# Mutating a nanobody against a Pseudomonas LprI-domain protein

The target is a lysozyme inhibitor LprI N-terminal domain-containing protein from Pseudomonas.

Target sequence: MRYEAAPANAAAHASPESAQPESETDLNQNRAEQCRKELDVLKVYNKASYVKYEAEYQAIAAKTAKYMEIKDSLGSDLNYMVMPAYQFQIREFCFRVKTRLSELVLRQAK

Starting nanobody, numbered sequentially along its chain: DVQLQESGGGLVQAGGSLRLSCAASGSISSFYAVGWWRQAPGKEREFVARINSQGYTELADSVKGRFTISIDSAENTLALQMNRLKPEDTAVYYCFAQDFYPYWGQGTQVTVSS

In silico complex, binder last:
């Protein structure tokens, strides 16, 4: 199954200095990438937090992988309700990782 | 932005072997899962092989015993070793990575002549 391929070269037609993401898919992918980086850095600061959030990451990724496999078989009404729920879960999880990492980083900087 | 680049495709005689590689811009071992799918002309994309972050592998029944999937952490690449190739294995092979979202490579052609 294929997640919608971004038309990755659309913005490149204009200027490489553009700060705007090319699509909502690109924005979500960038957030997920940053989230993974922050989760990995958390391991350096606090092993217990890393273990907890890594387990949550695995659980969420398993759910989204299953959804991504079947979403093209679902109708637009179901996808309209379900896709935002997964995006919120991902966003909320990544915010918690960022918050925890920020607390630890700031503690050491003070 | 995750980028995946396949290599190693080509033309091979039936019974032969090929090794596909996929290079990733990020750490390949950090994804929830990485793997390979293939698509023959006029057919739907078909699962081939997957390895998850815990090291568990899954292969499609049609390739079990002939294909092996592996990660080379030192080179940061995903590999697919394809042995005893058949004409039915002829397809474009796509590297695939999954975190919360799927990412696809551009594909590499594998052609198995009889």
């Amino acid at each position: 199954m294929r997640y919608e391929a971004a038309p990755a070269n659309a913005a490149a037609h204009a200027s490489p200095e553009s700060a705007q993401p090319e699509s909502e898919t690109d924005l979500n992918q960038n957030r997920a990438e940053q989230c993974r980086k922050e989760l990995d850095v958390l391991k350096v600061y606090n092993k217990a937090s890393y273990v907890k959030y890594e387990a949550e990451y695995q659980a969420i990724a398993a759910k989204t992988a299953k959804y991504m496999e079947i979403k093209d078989s679902l109708g637009s009404d179901l996808n309209y309700m379900v896709m935002p729920a997964y995006q919120f879960q991902i966003r909320e999880f990544c915010f918690r990782v960022k918050t925890r990492l920020s607390e630890l980083v700031l503690r050491q900087a003070k | 932005d995750v980028q995946l680049q396949e290599s190693g495709g080509g033309l091979v005689q039936a019974g032969g072997s090929l090794r596909l590689s996929c290079a990733a811009s990020g750490s390949i071992s950090s994804f929830y899962a990485v793997g390979w799918w293939r698509q023959a002309p006029g057919k739907e994309r078909e699962f081939v092989a997957r390895i998850n972050s815990q090291g568990y592998t899954e292969l499609a029944d049609s390739v079990k015993g002939r294909f092996t999937i592996s990660i080379d952490s030192a080179e940061n690449t995903l590999a697919l070793q394809m042995n005893r190739l058949k004409p039915e294995d002829t397809a474009v092979y796509y590297c695939f990575a999954q975190d919360f979202y799927p990412y696809w490579g551009q594909g590499t052609q594998v052609t198995v002549s009889s």

All structures and binding effects here are computed, not measured.

## Trial 1: Q98N

Once Q98N is made, the predicted interaction is greatly undermined. In the binder's CDR3 loop, glutamine and the shorter asparagine both rest against target Ala65, but binder Ser53 loses its hydrogen bond to target Gln58. The local contacts do not explain so large a drop. The starting design remains the reference, the best design so far.

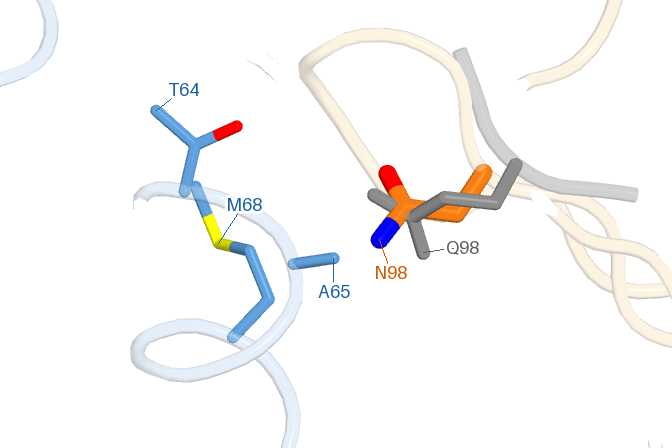
Q98N with target Thr64, Ala65 and Met68, showing the old side chain in gray, the new in orange and the target's residues in blue. These views use one predicted model apiece and draw its polar contacts as dashes; the description keeps to bonds found in a majority of the models.

## Trial 2: P102Y

In the P102Y variant, the binder's modelled hold is stronger. This CDR3 position lies against target Met68 before and after. The pose shifts: binder Gln98 eases off target Ala65, binder Ser30 gains hydrogen bonds to target Arg36 and Tyr57, and binder Phe31 meets that arginine. Replacing rigid proline may let the loops settle better. This variant becomes the reference.

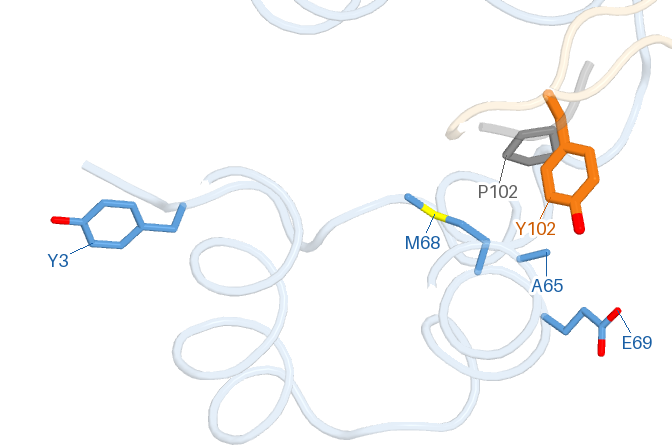
P102Y with target Ala65, Met68 and Glu69.

## Trial 3: F31Y, Q98L and D99L

Applied to the reference, F31Y, Q98L and D99L are predicted to disfavor binding. Binder Tyr31, in CDR1, leaves target Arg36 to hydrogen-bond with target Glu33, and binder Leu98 packs against target Ala65. Binder Leu99 touches more of the target than aspartate does but cannot keep its salt bridge to target Arg36, one possible cost.

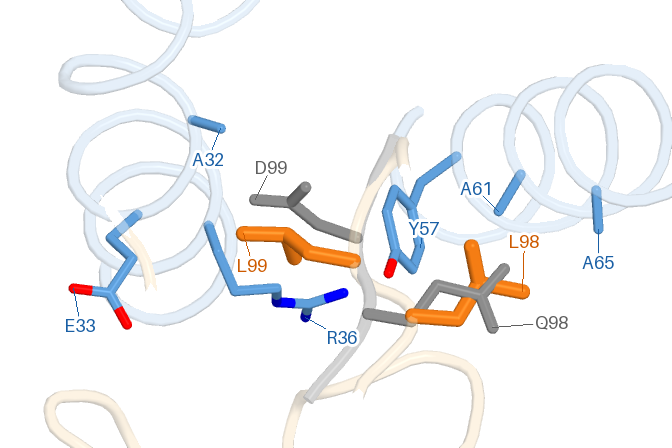
D99L and Q98L with target Glu33, Arg36, Tyr57 and Ala65.

## Trial 4: D99N

I'd call D99N a heavy loser for predicted binding. The neutral amide trades the salt bridge with target Arg36 for a hydrogen bond to target Tyr57. As the pose shifts, binder Ser30 also lets go of that arginine, suggesting that the charge helps anchor this particular reference.

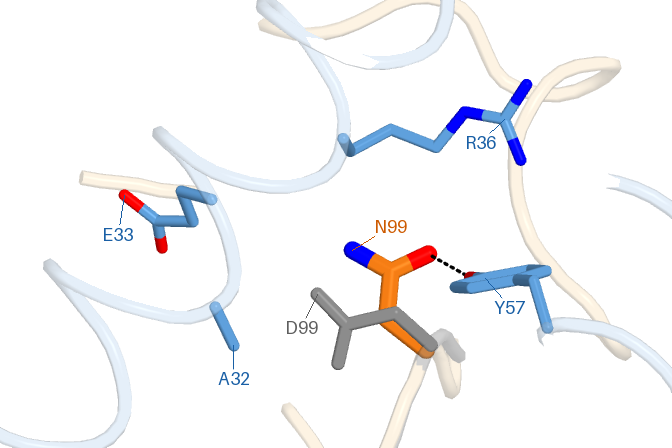
D99N with target Ala32, Glu33, Arg36 and Tyr57.

## Trial 5: F100L

With F100L, the computed interaction is severely undermined. Binder Phe100, in CDR3, occupies a largely hydrophobic pocket of target Tyr57, Ile60, Ala61, Ile90, Phe93 and Cys94. Leucine no longer reaches the alanine or cysteine, so it probably underfills the pocket. A new salt bridge from binder Arg50 to target Glu69 in the shifted pose does not compensate.

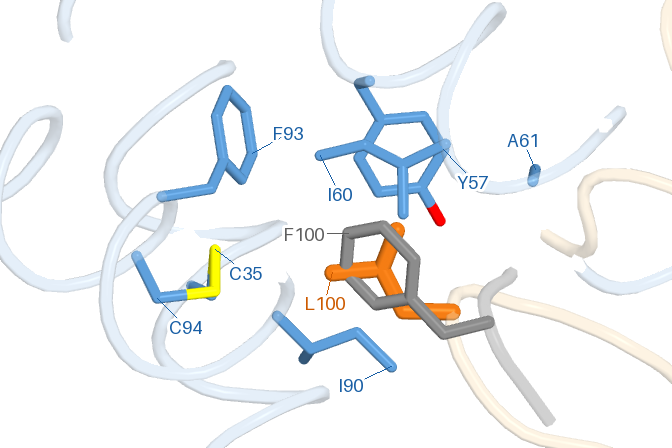
F100L with target Tyr57, Ile60, Ala61, Ile90, Phe93 and Cys94.

## Trial 6: D99Y, F100W and Y101S

In the D99Y, F100W and Y101S variant, the expected hold is far weaker. In the reference, binder Tyr101 lies along target Asn28, Gln29, Ala32 and Ile90 and hydrogen-bonds to target Gln87. The mutations remove that CDR3 ring, erase the charge at 99 and enlarge the pocket residue. No reliable pose emerges, so the new contacts are unknown.

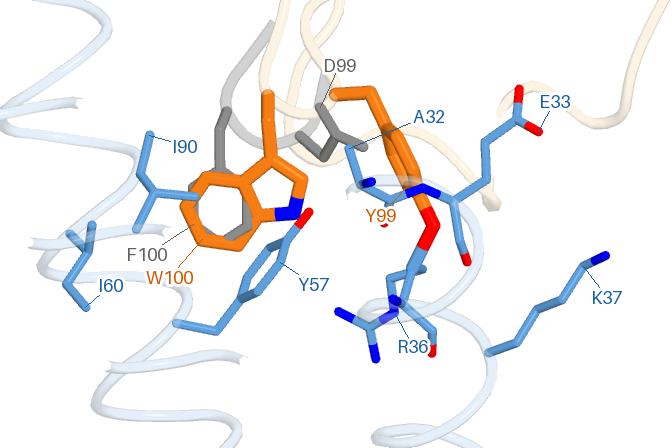
F100W and D99Y with target Arg36, Tyr57, Ile60 and Ile90.

## Trial 7: Q98P, D99Q and Y101F

Together, Q98P, D99Q and Y101F strongly disfavor modelled binding. Proline constrains the CDR3 backbone, glutamine lacks the charge that pairs with target Arg36, and phenylalanine lacks the hydroxyl available to target Gln87. Any of these could matter, but the binder's placement is too uncertain to tell.

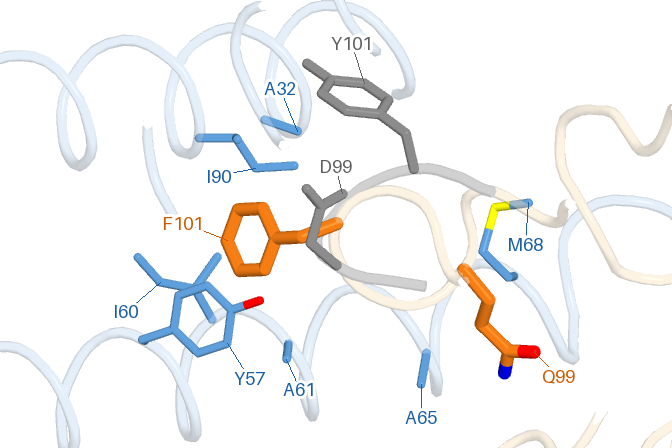
Y101F and D99Q with target Ala32, Tyr57, Met68 and Ile90.

## Trial 8: N52D

I'd rate N52D a major loss for predicted binding. Binder Asn52, in CDR2, has no lasting contact with the target, and the variant has no dependable pose. Aspartate adds a negative charge with little change in shape, but the contacts offer no explanation.

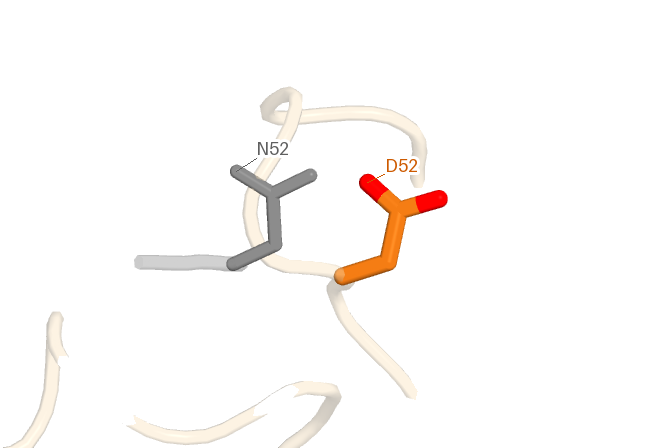
N52D, with no target residue near enough to draw.

## Trial 9: F100Y

Once F100Y is made, the predicted interaction is sharply undermined. Tyrosine adds only a hydroxyl to the ring that sits among target Ile60, Ile90 and Phe93. That group may crowd the pocket or be costly to bury, although there is no trustworthy pose to confirm either idea.

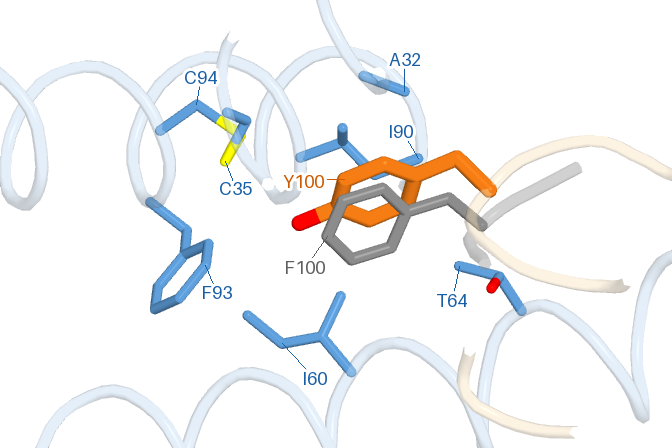
F100Y laid onto the reference pose, with target Ile60, Ile90, Phe93 and Cys94.

## Trial 10: Y32L, S53D and Y102H

With Y32L, S53D and Y102H, the computed hold is much weaker. In the reference, CDR1's Tyr32 covers target Gln58, Ala61 and Ala62, CDR2's Ser53 hydrogen-bonds to that glutamine, and CDR3's Tyr102 meets target Met68. All three loops change and the new arrangement is unresolved, so no single mutation takes the blame.

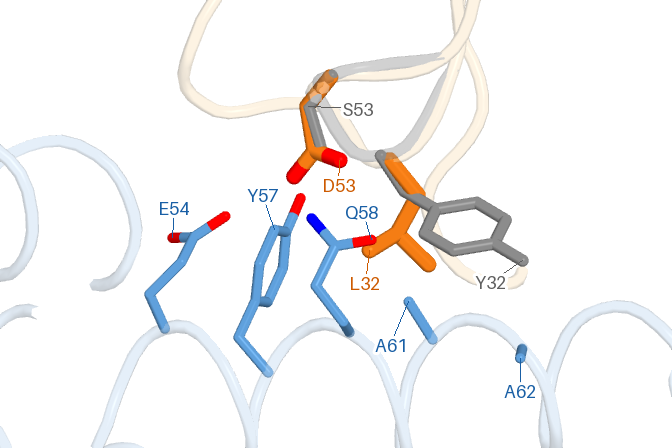
Y32L and S53D laid onto the reference pose, with target Glu54, Gln58 and Ala61.

## Trial 11: Y32G, F100T and Y101N

Applied to the reference, Y32G, F100T and Y101N are expected to disfavor binding greatly. Three aromatic binder residues, which between them cover target Ala32, Ala61, Ile90 and their neighbors, become small or polar. Lost packing surface is a likely cause, though the variant cannot be placed reliably.

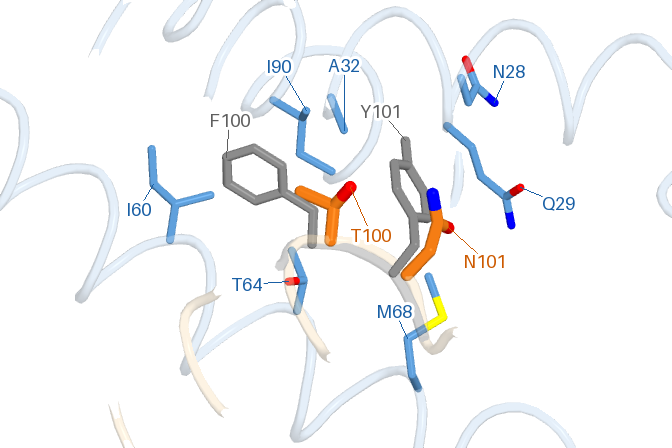
F100T and Y101N laid onto the reference pose, with target Gln29, Ala32, Ile60 and Ile90.

## Trial 12: F31M

I'd call F31M a big loser for modelled binding. Binder Phe31 leans on target Arg36, whereas methionine only grazes target Tyr57. The pose shifts, and binder Ser30 loses its hydrogen bonds to both. A flat ring may support this CDR1 arrangement better than a flexible chain.

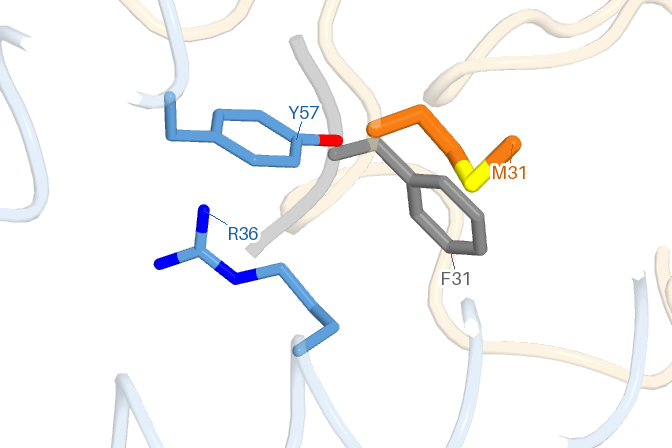
F31M with target Arg36 and Tyr57.

## Trial 13: S27T, Y32M and D99A

Once S27T, Y32M and D99A are made, the predicted interaction is badly undermined. The binder adopts a different pose. Its CDR1 position 27 loses a faint touch on target Arg36 and Asp40, its Met32 lies against target Tyr57, Ala61 and Ile90, and its Ala99 forms no salt bridge. Losing a ring and a charge together may unseat it.

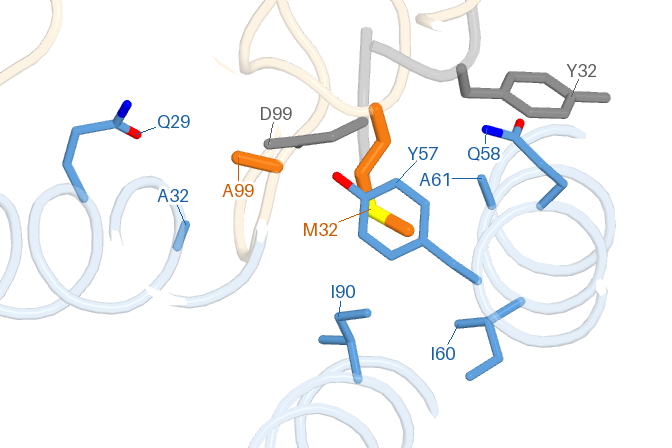
Y32M and D99A with target Ala32, Tyr57, Ala61 and Ile90.

## Trial 14: Y32F, S53N and Y103F

In the Y32F, S53N and Y103F variant, the modelled hold is far weaker. Binder Tyr32, beside target Ala61, and CDR3's Tyr103, against target Gln29, each lose a hydroxyl, while the partner of target Gln58 grows longer. These changes look conservative, and with no credible pose the drop goes unexplained.

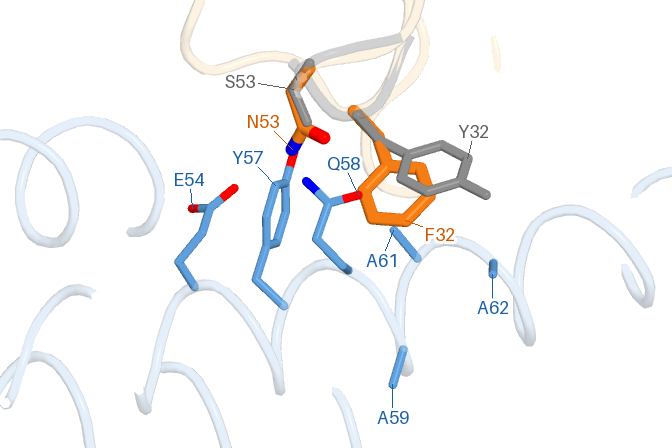
Y32F and S53N laid onto the reference pose, with target Tyr57, Gln58 and Ala61.

## Trial 15: F31W, Y32W and Y101S

Combined, F31W, Y32W and Y101S strongly disfavor computed binding. Bulkier rings replace the CDR1 residues touching target Arg36 and Ala61, while serine removes the ring against target Gln29 and Ile90. Crowding and lost packing are both plausible, but the new contacts cannot be established.

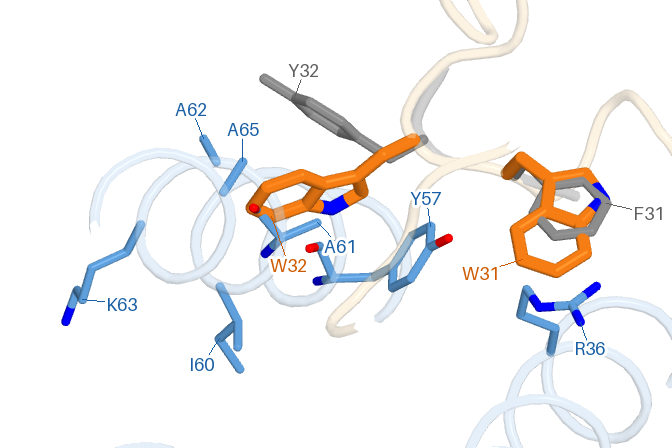
Y32W and F31W laid onto the reference pose, with target Arg36, Tyr57 and Ala61.

## Trial 16: A33Q, F100L and Y102P

I'd count A33Q, F100L and Y102P as a loss for predicted binding. Binder Gln33, in CDR1, brushes target Ala65, and binder Pro102 stays against target Met68. Binder Leu100 again covers less of the pocket than phenylalanine. The pose shifts, and the drop is milder than with F100L alone, suggesting that these effects do not simply add.

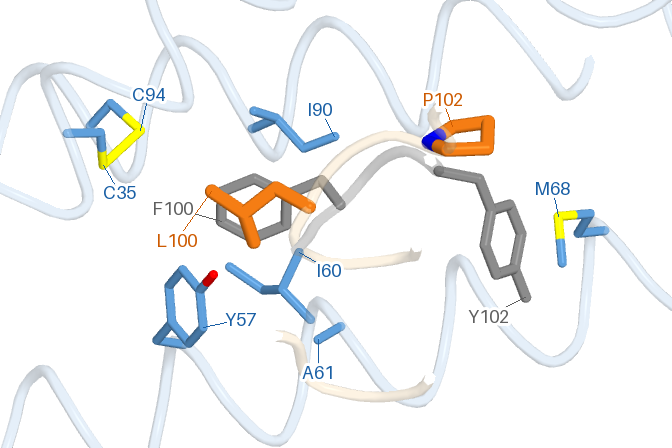
F100L and Y102P with target Tyr57, Ile60, Met68 and Ile90.

## Trial 17: S30R, S53N and D99N

Once S30R, S53N and D99N are made, the predicted interaction is strengthened. Binder Arg30 gives up serine's hydrogen bonds and only skims target Arg36, while binder Asn53 keeps the bond to target Gln58. Binder Asn99 replaces the salt bridge with hydrogen bonds to target Tyr57 and the backbone of target Ala32. In the shifted pose, binder Trp37 reaches target Met68 and Glu69.

D99N alone fares badly, so its companions may enable a pose less dependent on target Arg36. All three mutations enter the reference.

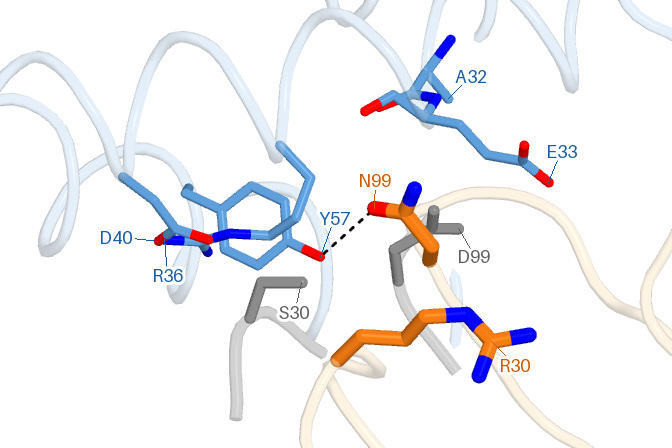
D99N and S30R with target Ala32, Arg36, Asp40 and Tyr57.

## Trial 18: A33Q, Y56G and Q98N

In the A33Q, Y56G and Q98N variant, the expected hold is stronger. Binder position 98 loses its hydrogen bonds to target Thr64 and the Ala61 backbone and, like binder Gln33, just grazes target Ala65. CDR2 position 56 makes no steady contact before or after. The pose shifts, but the contacts do not explain the gain. This variant becomes the reference.

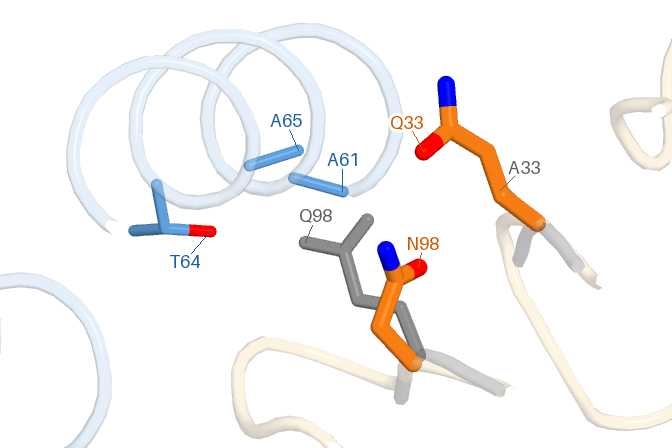
Q98N and A33Q with target Ala61, Thr64 and Ala65.

## Trial 19: E58D

Applied to the reference, E58D is predicted to be roughly binding-neutral. This CDR2 side chain shortens but keeps its charge, and neither version steadily touches the target, which probably explains the similar result. The mutation is not carried forward.

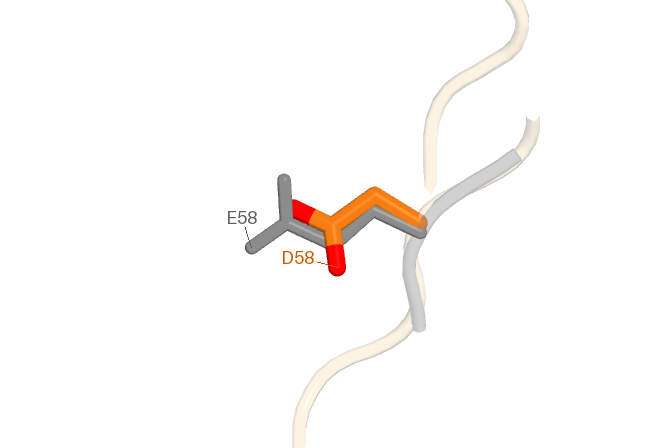
E58D, with no target residue near enough to draw.

## The best design

The design from trial 18 carries S30R, A33Q, S53N, Y56G, Q98N, D99N and P102Y. It is predicted to bind far better than the start, with a confidently modelled interface.

Final sequence: DVQLQESGGGLVQAGGSLRLSCAASGSISRFYQVGWWRQAPGKEREFVARINNQGGTELADSVKGRFTISIDSAENTLALQMNRLKPEDTAVYYCFANNFYYYWGQGTQVTVSS

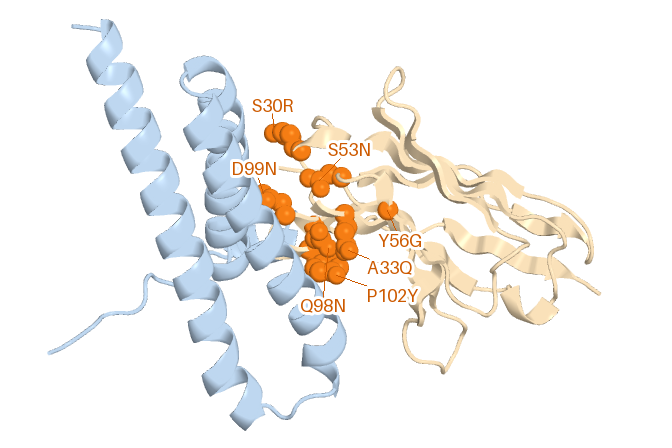
The whole final complex, with the target in pale blue, the binder in pale orange and the mutated side chains as orange spheres.

## What this target wants from a binder

The predictions favor an aromatic core. Binder Phe100 fills the pocket around target Ile60, Ile90 and Phe93, and binder Tyr101 spans target Gln29, Ala32, Met68 and Ile90. Binder Tyr102 also meets that methionine, while binder Tyr32 covers the target helix around Gln58 and Ala61.

Around this core, they favor polar partners: binder Asn99 for target Tyr57 and the Ala32 backbone, binder Asn53 for target Gln58, binder Tyr103 for target Gln29 and Glu33, and positively charged binder Arg50 for target Glu69.

They disfavor leucine or tyrosine at binder position 100, methionine at 31, aspartate at 52, and every tested combination replacing binder Tyr32 or Tyr101. Context also matters: Q98N and D99N each lower predicted binding alone yet belong to improved combinations, so they are best kept with their accompanying mutations.